# Side-chain swaps on a minibinder for a Sphingomonas STAS/SEC14 protein

The surface covered by this binder was one face of a helix and the neighboring loops on a STAS/SEC14 domain-containing protein from Sphingomonas. Hydrophobic side chains lay there among several arginines. The binder, a 94-residue miniprotein, met them with its second and third helices.

Target sequence: MYDIVFERESALLATRWHRIFTPAEVAGYARAVMRGFLEARFHPGYRLLMDMSACGPQPQDTLAAFATQFRSFPRASRIAVVTTPSPVARAQILRRMPQPYLRLFDTAAEARAWVLA

Starting binder: SEEERERAILGALDDPDLRAYFRIAIEGRREGDPDLARLVALNVIISFAESDDPEEKRRYLDFLRKLAKWSPEAREALLTSDNEEIREHFKDVL

Predicted starting complex, target first:
């Protein structure tokens, strides 16, 4: 349903979402990210890559739950989100994650190049 | 109450990233994973050791003291830390 990778050398937290989350899966994901972040000795100022290209738009309640969890998490210096070129999917993301250091990308390669720069 | 104590600590932390760390520890305890507080302590000890700014180091020590008084797991991490400066600082305070 999701992949979480901590690349410590580049301070990159990379995630990939494969389908729509349930509320229980949101909670499980948040716990996995929190523990992994700490175990990998990450700190505020890290780079965040979110690859959502393999899934469609998330339900509004699911996105609200993610935004709440993300708001309470240590801050990234850059956030790159990979999504389909769907205006709906892009609007969902921007409405819930308005950080000025967040950018949307069509491909993982472009996103990775930018977030690591 | 426990919630009032947690809110008081969060209110006393001016640094939003330190507040985020403390919230992780709070959520960990609530979800049956109090070990997250130990991991938070270990991460902040690293930040303390890597800092060259005395004011920043004092903020980290203040955070660790608050966390350790709230969490037995964090307290143990400080008192048994591989960092001698941390151990010496906290041996008579906690």
């Amino acid at each position: 349903m999701y992949d979480i990778v901590f690349e410590r050398e580049s301070a990159l937290l990379a995630t990939r979402w494969h389908r729509i989350f349930t509320p229980a899966e949101v909670a499980g994901y948040a716990r996995a990210v929190m523990r992994g972040f700490l175990e990998a000795r990450f700190h505020p100022g890290y780079r965040l890559l979110m690859d959502m290209s393999a899934c469609g738009p998330q339900p509004q309640d699911t996105l609200a739950a993610f935004a709440t969890q993300f708001r309470s998490f240590p801050r990234a210096s850059r956030i790159a989100v990979v999504t389909t070129p769907s205006p709906v999917a892009r609007a969902q993301i921007l409405r819930r994650m308005p950080q000025p250091y967040l950018r949307l990308f069509d491909t993982a390669a472009e996103a990775r190049a930018w977030v690591l720069a | 109450s426990e919630e009032e104590r947690e809110r008081a600590i969060l209110g006393a932390l001016d640094d939003p990233d330190l507040r985020a760390y403390f919230r992780i520890a709070i959520e960990g305890r609530r979800e049956g994973d109090p070990d997250l507080a130990r991991l938070v302590a270990l991460n902040v000890i690293i930040s303390f050791a890597e800092s060259d700014d005395p004011e920043e180091k004092r903020r980290y020590l203040d955070f660790l003291r608050k966390l350790a008084k709230w969490s037995p797991e964090a307290r143990e991490a400080l008192l048994t830390s591989d960092n001698e400066e941390i151990r010496e600082h906290f041996k008579d305070v906690l």

The structures and binding effects described here, however plausible, were computed and not measured. Each variant added one swap to the incumbent, the best design up to that point, and was compared with it.

## N43V

Let's talk about N43V, which replaced a helix 3 asparagine resting against the target's L38. It was predicted to hurt binding badly. No reliable pose emerged, so any explanation is tentative, but the shorter valine may have lacked the reach to sit against the target.

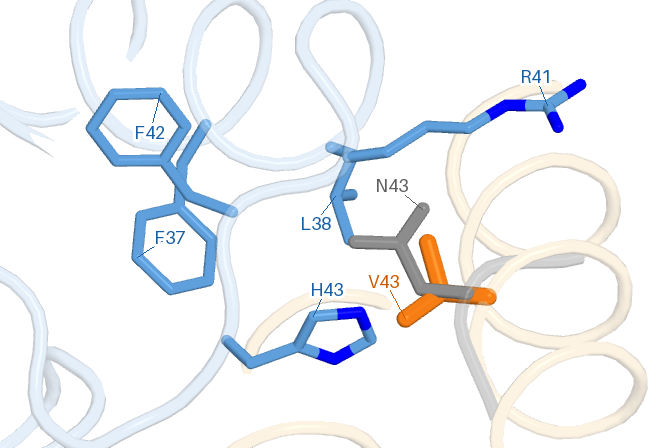
N43V near target L38, R41 and H43, with the old side chain gray, the new one orange and target residues blue. Here and below, any dashes link polar atoms that lie close in one sampled model; the description keeps to bonds found in a majority of the models.

## Y21W

The binder's Y21, on helix 2, lay against target L38 and P44. Carrying Y21W, the modelled complex appeared less stable than the incumbent, and its arrangement was uncertain. Tryptophan is still aromatic, but its broader ring and missing hydroxyl may have suited this space poorly.

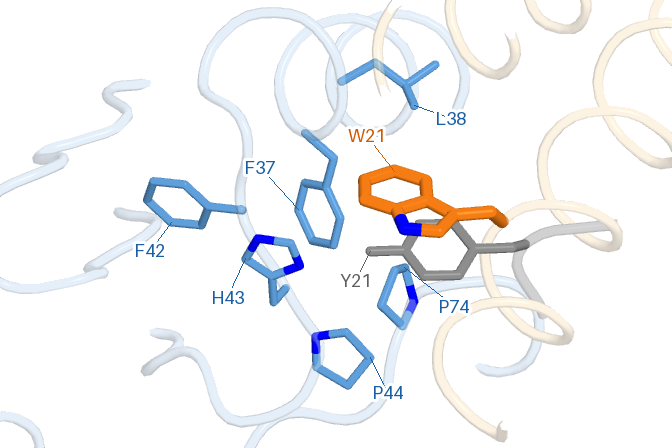
Y21W beside target L38, H43 and P44.

## L36Y

L36, on the binder's helix 3, leaned on target R35. Under L36Y, predicted binding was worse, with no dependable placement. Leucine can nestle along the carbon stem of an arginine, where a long, rigid ring may have been harder to accommodate.

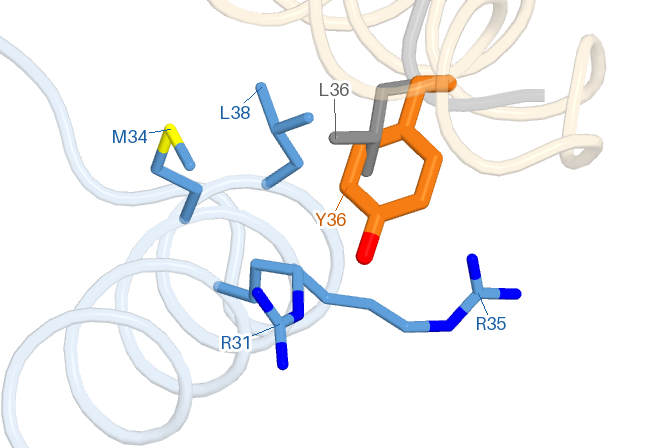
L36Y with target R31, M34, R35 and L38.

## D35N

Next came D35N, at a binder aspartate that formed a salt bridge with target R35. The swap was predicted to weaken binding and left the pose unsettled. Asparagine keeps nearly the same shape without the negative charge, pointing to the lost attraction as the likely cost.

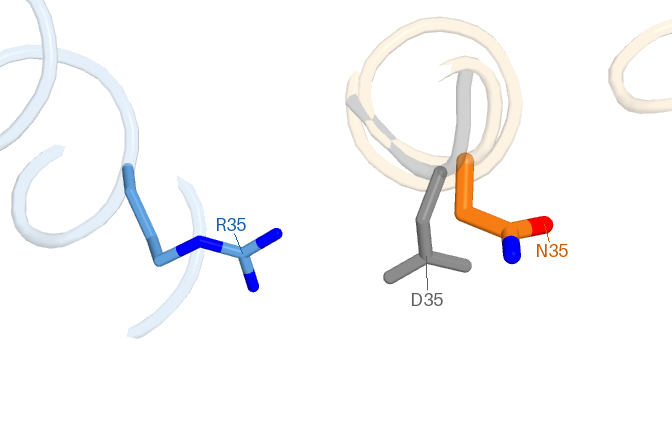
D35N opposite target R35.

## L39E

The binder's L39, in helix 3, touched target L38 and E39. With L39E, the computed complex looked far less stable than the incumbent. No convincing pose was found. Plausibly, glutamate both gave up hydrophobic contact and brought a negative charge close to the target's own glutamate.

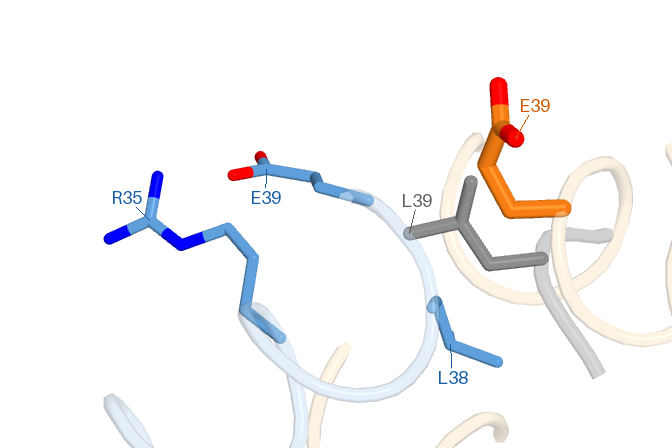
L39E facing target R35, L38 and E39.

## I24L

From helix 2, binder I24 reached a hydrophobic cluster of target M34, F73 and P74. Under I24L, expected binding was much worse, and the binder could not be placed reliably. Leucine has the same atoms but branches farther from the backbone, suggesting that exact shape mattered here.

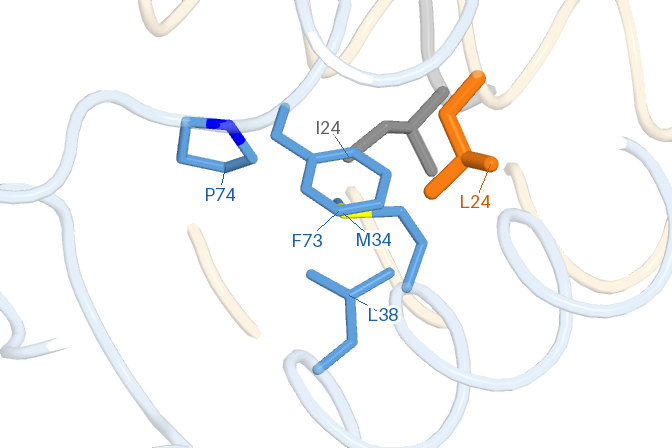
I24L among target M34, L38, F73 and P74.

## L39Y

Consider L39Y, another replacement for the binder leucine that met target L38 and E39. It was predicted to damage binding severely, leaving no trustworthy pose. Tyrosine adds no charge, so the trouble may have been its bulk and flat shape.

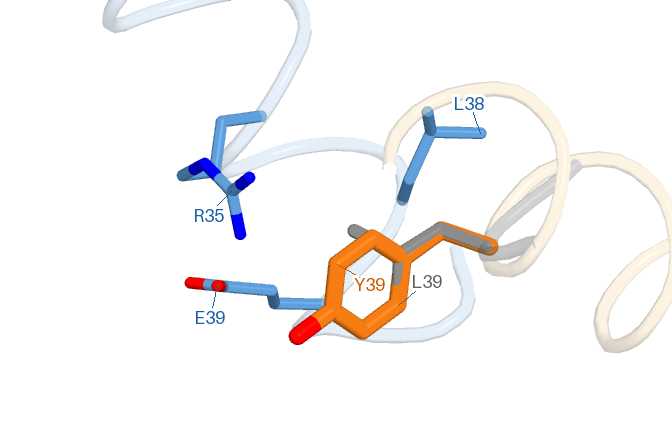
L39Y laid onto the earlier design's pose, near target R35, L38 and E39.

## Y21I

Y21I exchanged the binder ring lying on target L38 and P44 for a branched aliphatic group. The modelled complex appeared much less stable than the incumbent and had no clear geometry. Taken with the tryptophan result, this hinted that tyrosine's particular length, ring and hydroxyl mattered more than hydrophobicity alone.

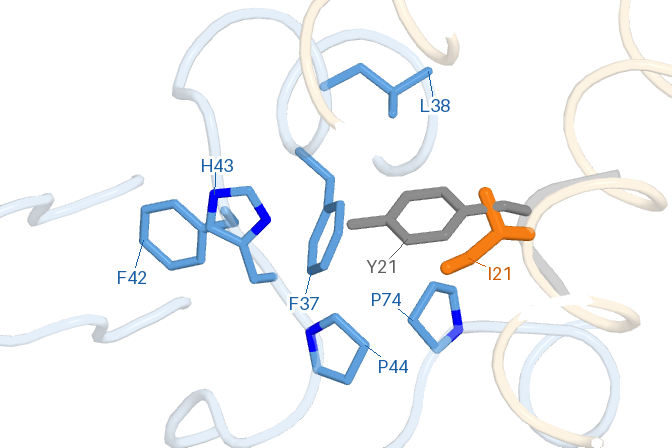
Y21I laid onto the earlier design's pose, near target L38, H43 and P44.

## N43T

N43T put a small polar residue in place of the binder asparagine next to target L38. Predicted binding was far worse, without a credible pose. Threonine is as short as valine, and its hydroxyl apparently could not make up for that.

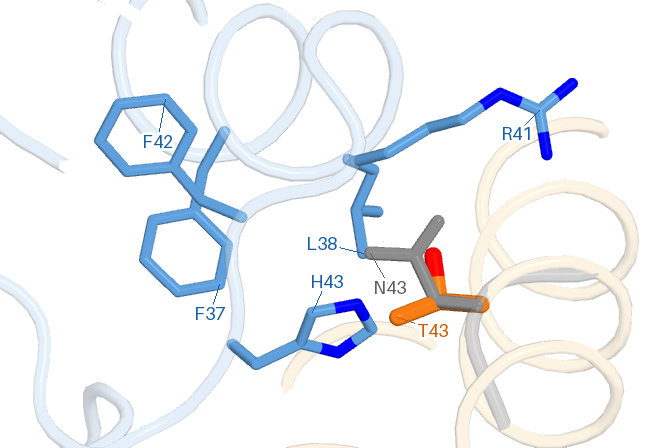
N43T laid onto the earlier design's pose, near target L38, R41 and H43.

## I24Y

I24Y introduced an aromatic ring where the binder's isoleucine touched target M34, F73 and P74. It was predicted to hurt binding, and the placement became doubtful. A site that seemed sensitive even to branching may have had no room for tyrosine.

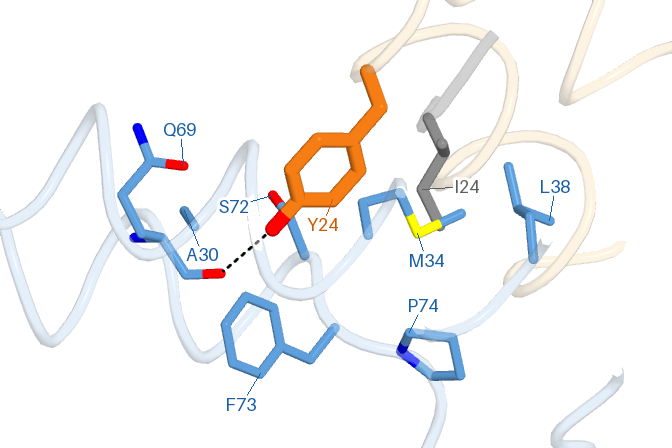
I24Y surrounded by target M34, Q69, F73 and P74.

## V40A

Binder V40, in helix 3, pressed against target L38. Carrying V40A, the computed complex appeared far more stable than the incumbent, and this variant became the new incumbent.

The alanine only grazed target L38, so added contact at this position cannot explain the gain. Trimming the side chain may have let its neighbors settle closer, and alanine also favors helices more than valine does.

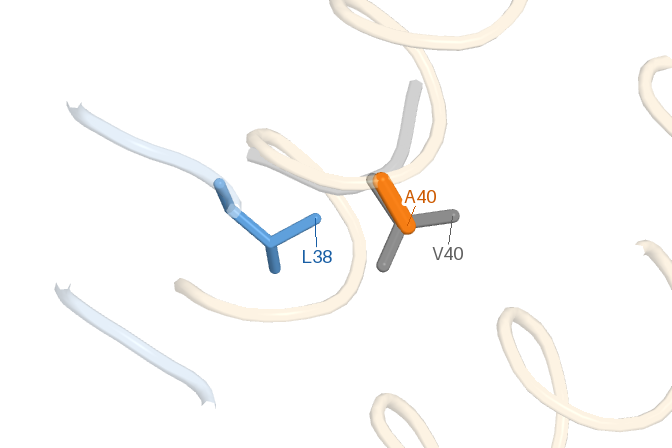
V40A next to target L38.

## S47V

The binder's S47, farther along helix 3, made a hydrogen bond to target H43. Under S47V, predicted binding was much worse than for the V40A incumbent. Valine rested against the histidine but could not hydrogen-bond to it, and binder I24 lost contact with target F73. Nonpolar contact was apparently a poor substitute for the hydroxyl.

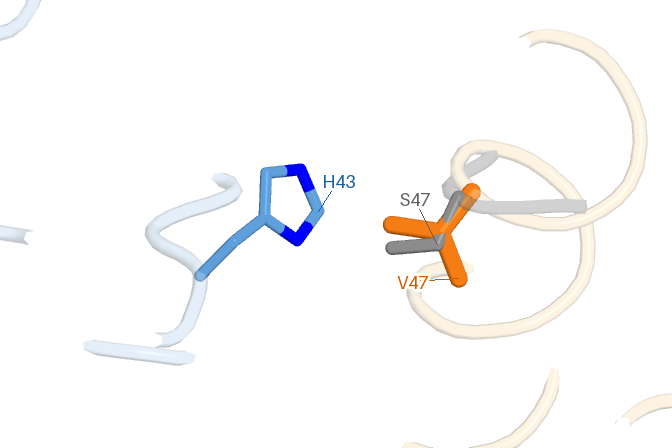
S47V beside target H43.

## N43T on the V40A background

N43T returned in a changed setting, where binder N43 hydrogen-bonded to the backbone of target L38 and touched both L38 and H43. The swap was predicted to impair binding heavily, and no firm pose resulted. Threonine probably could not span the gap that the amide had bridged.

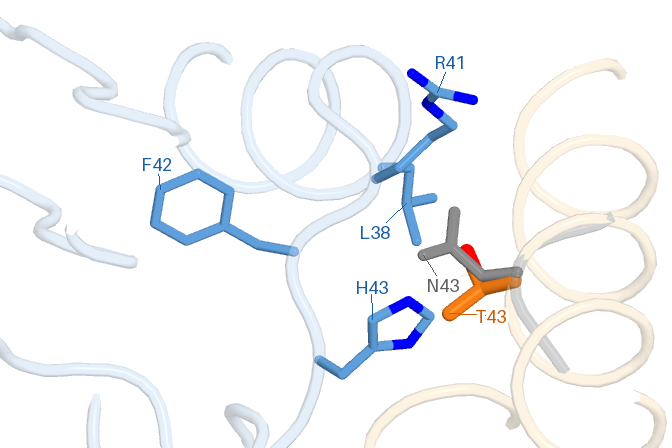
N43T laid onto the earlier design's pose, near target L38, F42 and H43.

## A40Q

Binder A40 made only glancing contact with target L38. With A40Q, the modelled complex looked far less stable than the incumbent and lacked a reliable pose. Since alanine had outdone both valine and glutamine, the simplest reading was that this position had little room to spare.

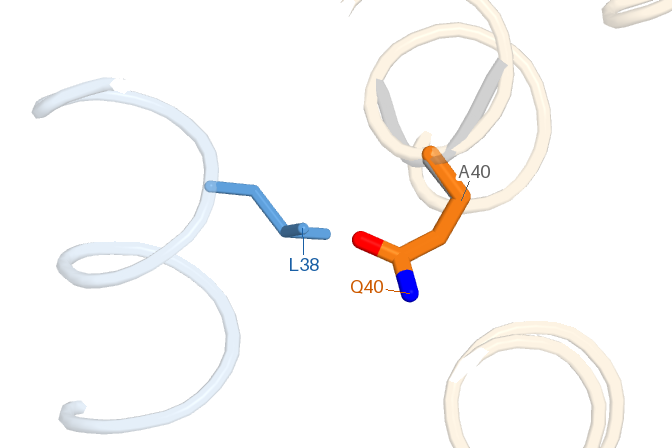
A40Q laid onto the earlier design's pose, by target L38.

## L39V

In the incumbent, binder L39 sat against target L38. Under L39V, expected binding was far worse, and the pose was unresolved. Valine may have been too short to maintain the contact. Charged, larger and smaller replacements had now all fallen well behind leucine.

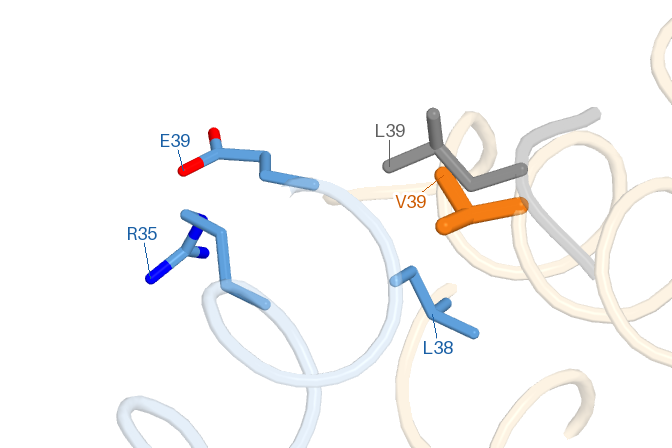
L39V near target R35, L38 and E39.

## E27W

Let's turn to E27W, at a helix 2 glutamate of the binder that just brushed target M34. It was predicted to help binding greatly, and V40A+E27W became the incumbent.

The tryptophan spread across target A30, R31 and M34 and hydrogen-bonded to Q69. Its large ring probably covered an underused patch while supplying a polar group for the glutamine.

The pose also shifted. Binder D17 gave up its salt bridge and backbone hydrogen bond with target R75, and instead touched and hydrogen-bonded to target H43. Binder A20 left target F73 and gained P44. The benefit may therefore have owed something to this reseating.

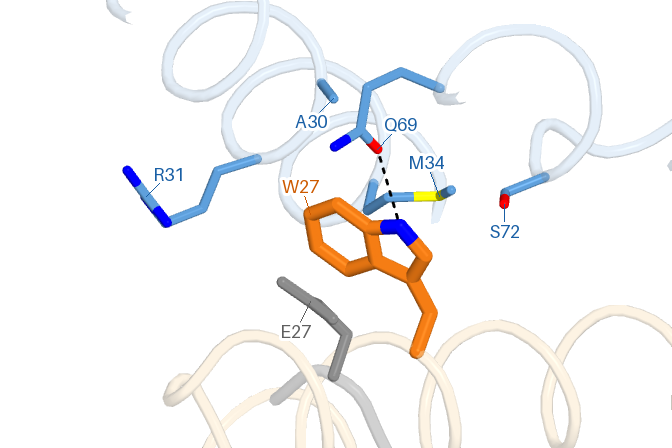
E27W with target A30, R31, M34 and Q69.

## I24Y on the V40A+E27W background

Binder I24 was now enclosed by target M34, F37, L38 and P74. Carrying I24Y, the computed complex appeared far less stable than the incumbent, with no convincing arrangement. The shifted interface seemed to offer no more room for a ring than the original had.

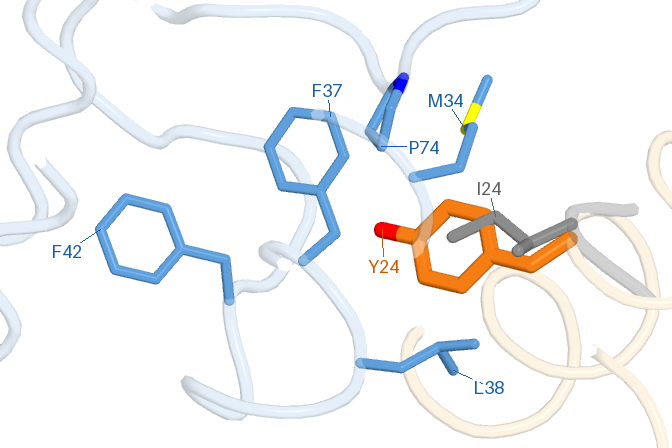
I24Y among target M34, F37, L38 and P74.

## N43I

Here binder N43 hydrogen-bonded to the backbone of target L38 and leaned on target R41. Under N43I, predicted binding was essentially unaffected, and the incumbent stayed.

Isoleucine contacted target L38 and R41 without that hydrogen bond. Binder D17 and Y21 also lost their hydrogen bonds to target H43, and binder D35 its salt bridge to target R35. Hydrophobic contact may have offset those losses. Isoleucine reaches farther than valine or threonine, though those were tested on earlier backgrounds.

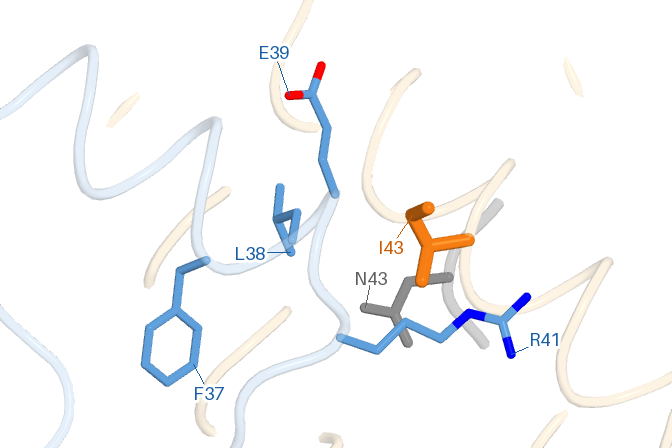
N43I between target L38 and R41.

## The resulting design

The best design overall was V40A+E27W. Its interface was modelled with confidence, and it was predicted to bind far better than the starting binder.

Final binder: SEEERERAILGALDDPDLRAYFRIAIWGRREGDPDLARLAALNVIISFAESDDPEEKRRYLDFLRKLAKWSPEAREALLTSDNEEIREHFKDVL

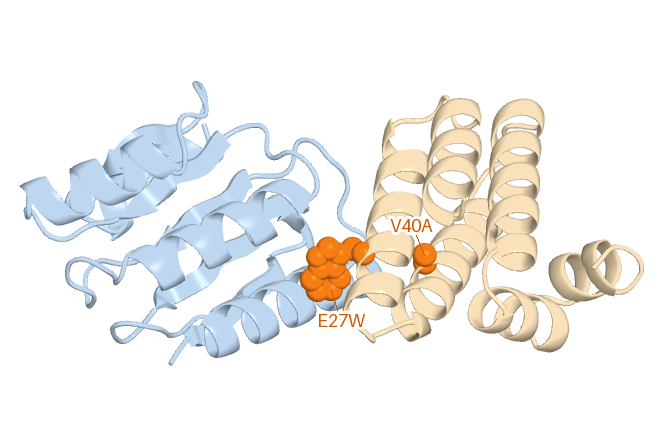
The whole final complex, with the target pale blue, the binder pale orange and side chains that differ from the start as orange spheres.

## What this target wants

The predictions favored a closely fitted core around target M34, F37 and L38. On the binder, that meant tyrosine at 21, isoleucine at 24 and leucines at 36 and 39. Y21 also hydrogen-bonded to target H43 and the backbone of F42. The favored improvements were a small alanine at binder position 40, beside target L38, and a large tryptophan at 27, over target A30, R31 and M34 and within reach of Q69.

Around the core, the models favored polar partners. Binder D33 and D35 paired with target R35, and binder E50 with target R41, though only D35 was tested. Binder S47 ended up hydrogen-bonded to target R41, and binder D17 to target H43. Position 43 of the binder seemed to need reach, supplied by asparagine or, in the final setting, isoleucine.

The predictions argued against reshaping binder residues 21, 24, 36 or 39, enlarging 40, shortening 43, or removing the charge at 35 or the hydroxyl at 47. Even swaps that looked conservative could carry a large predicted cost on this surface.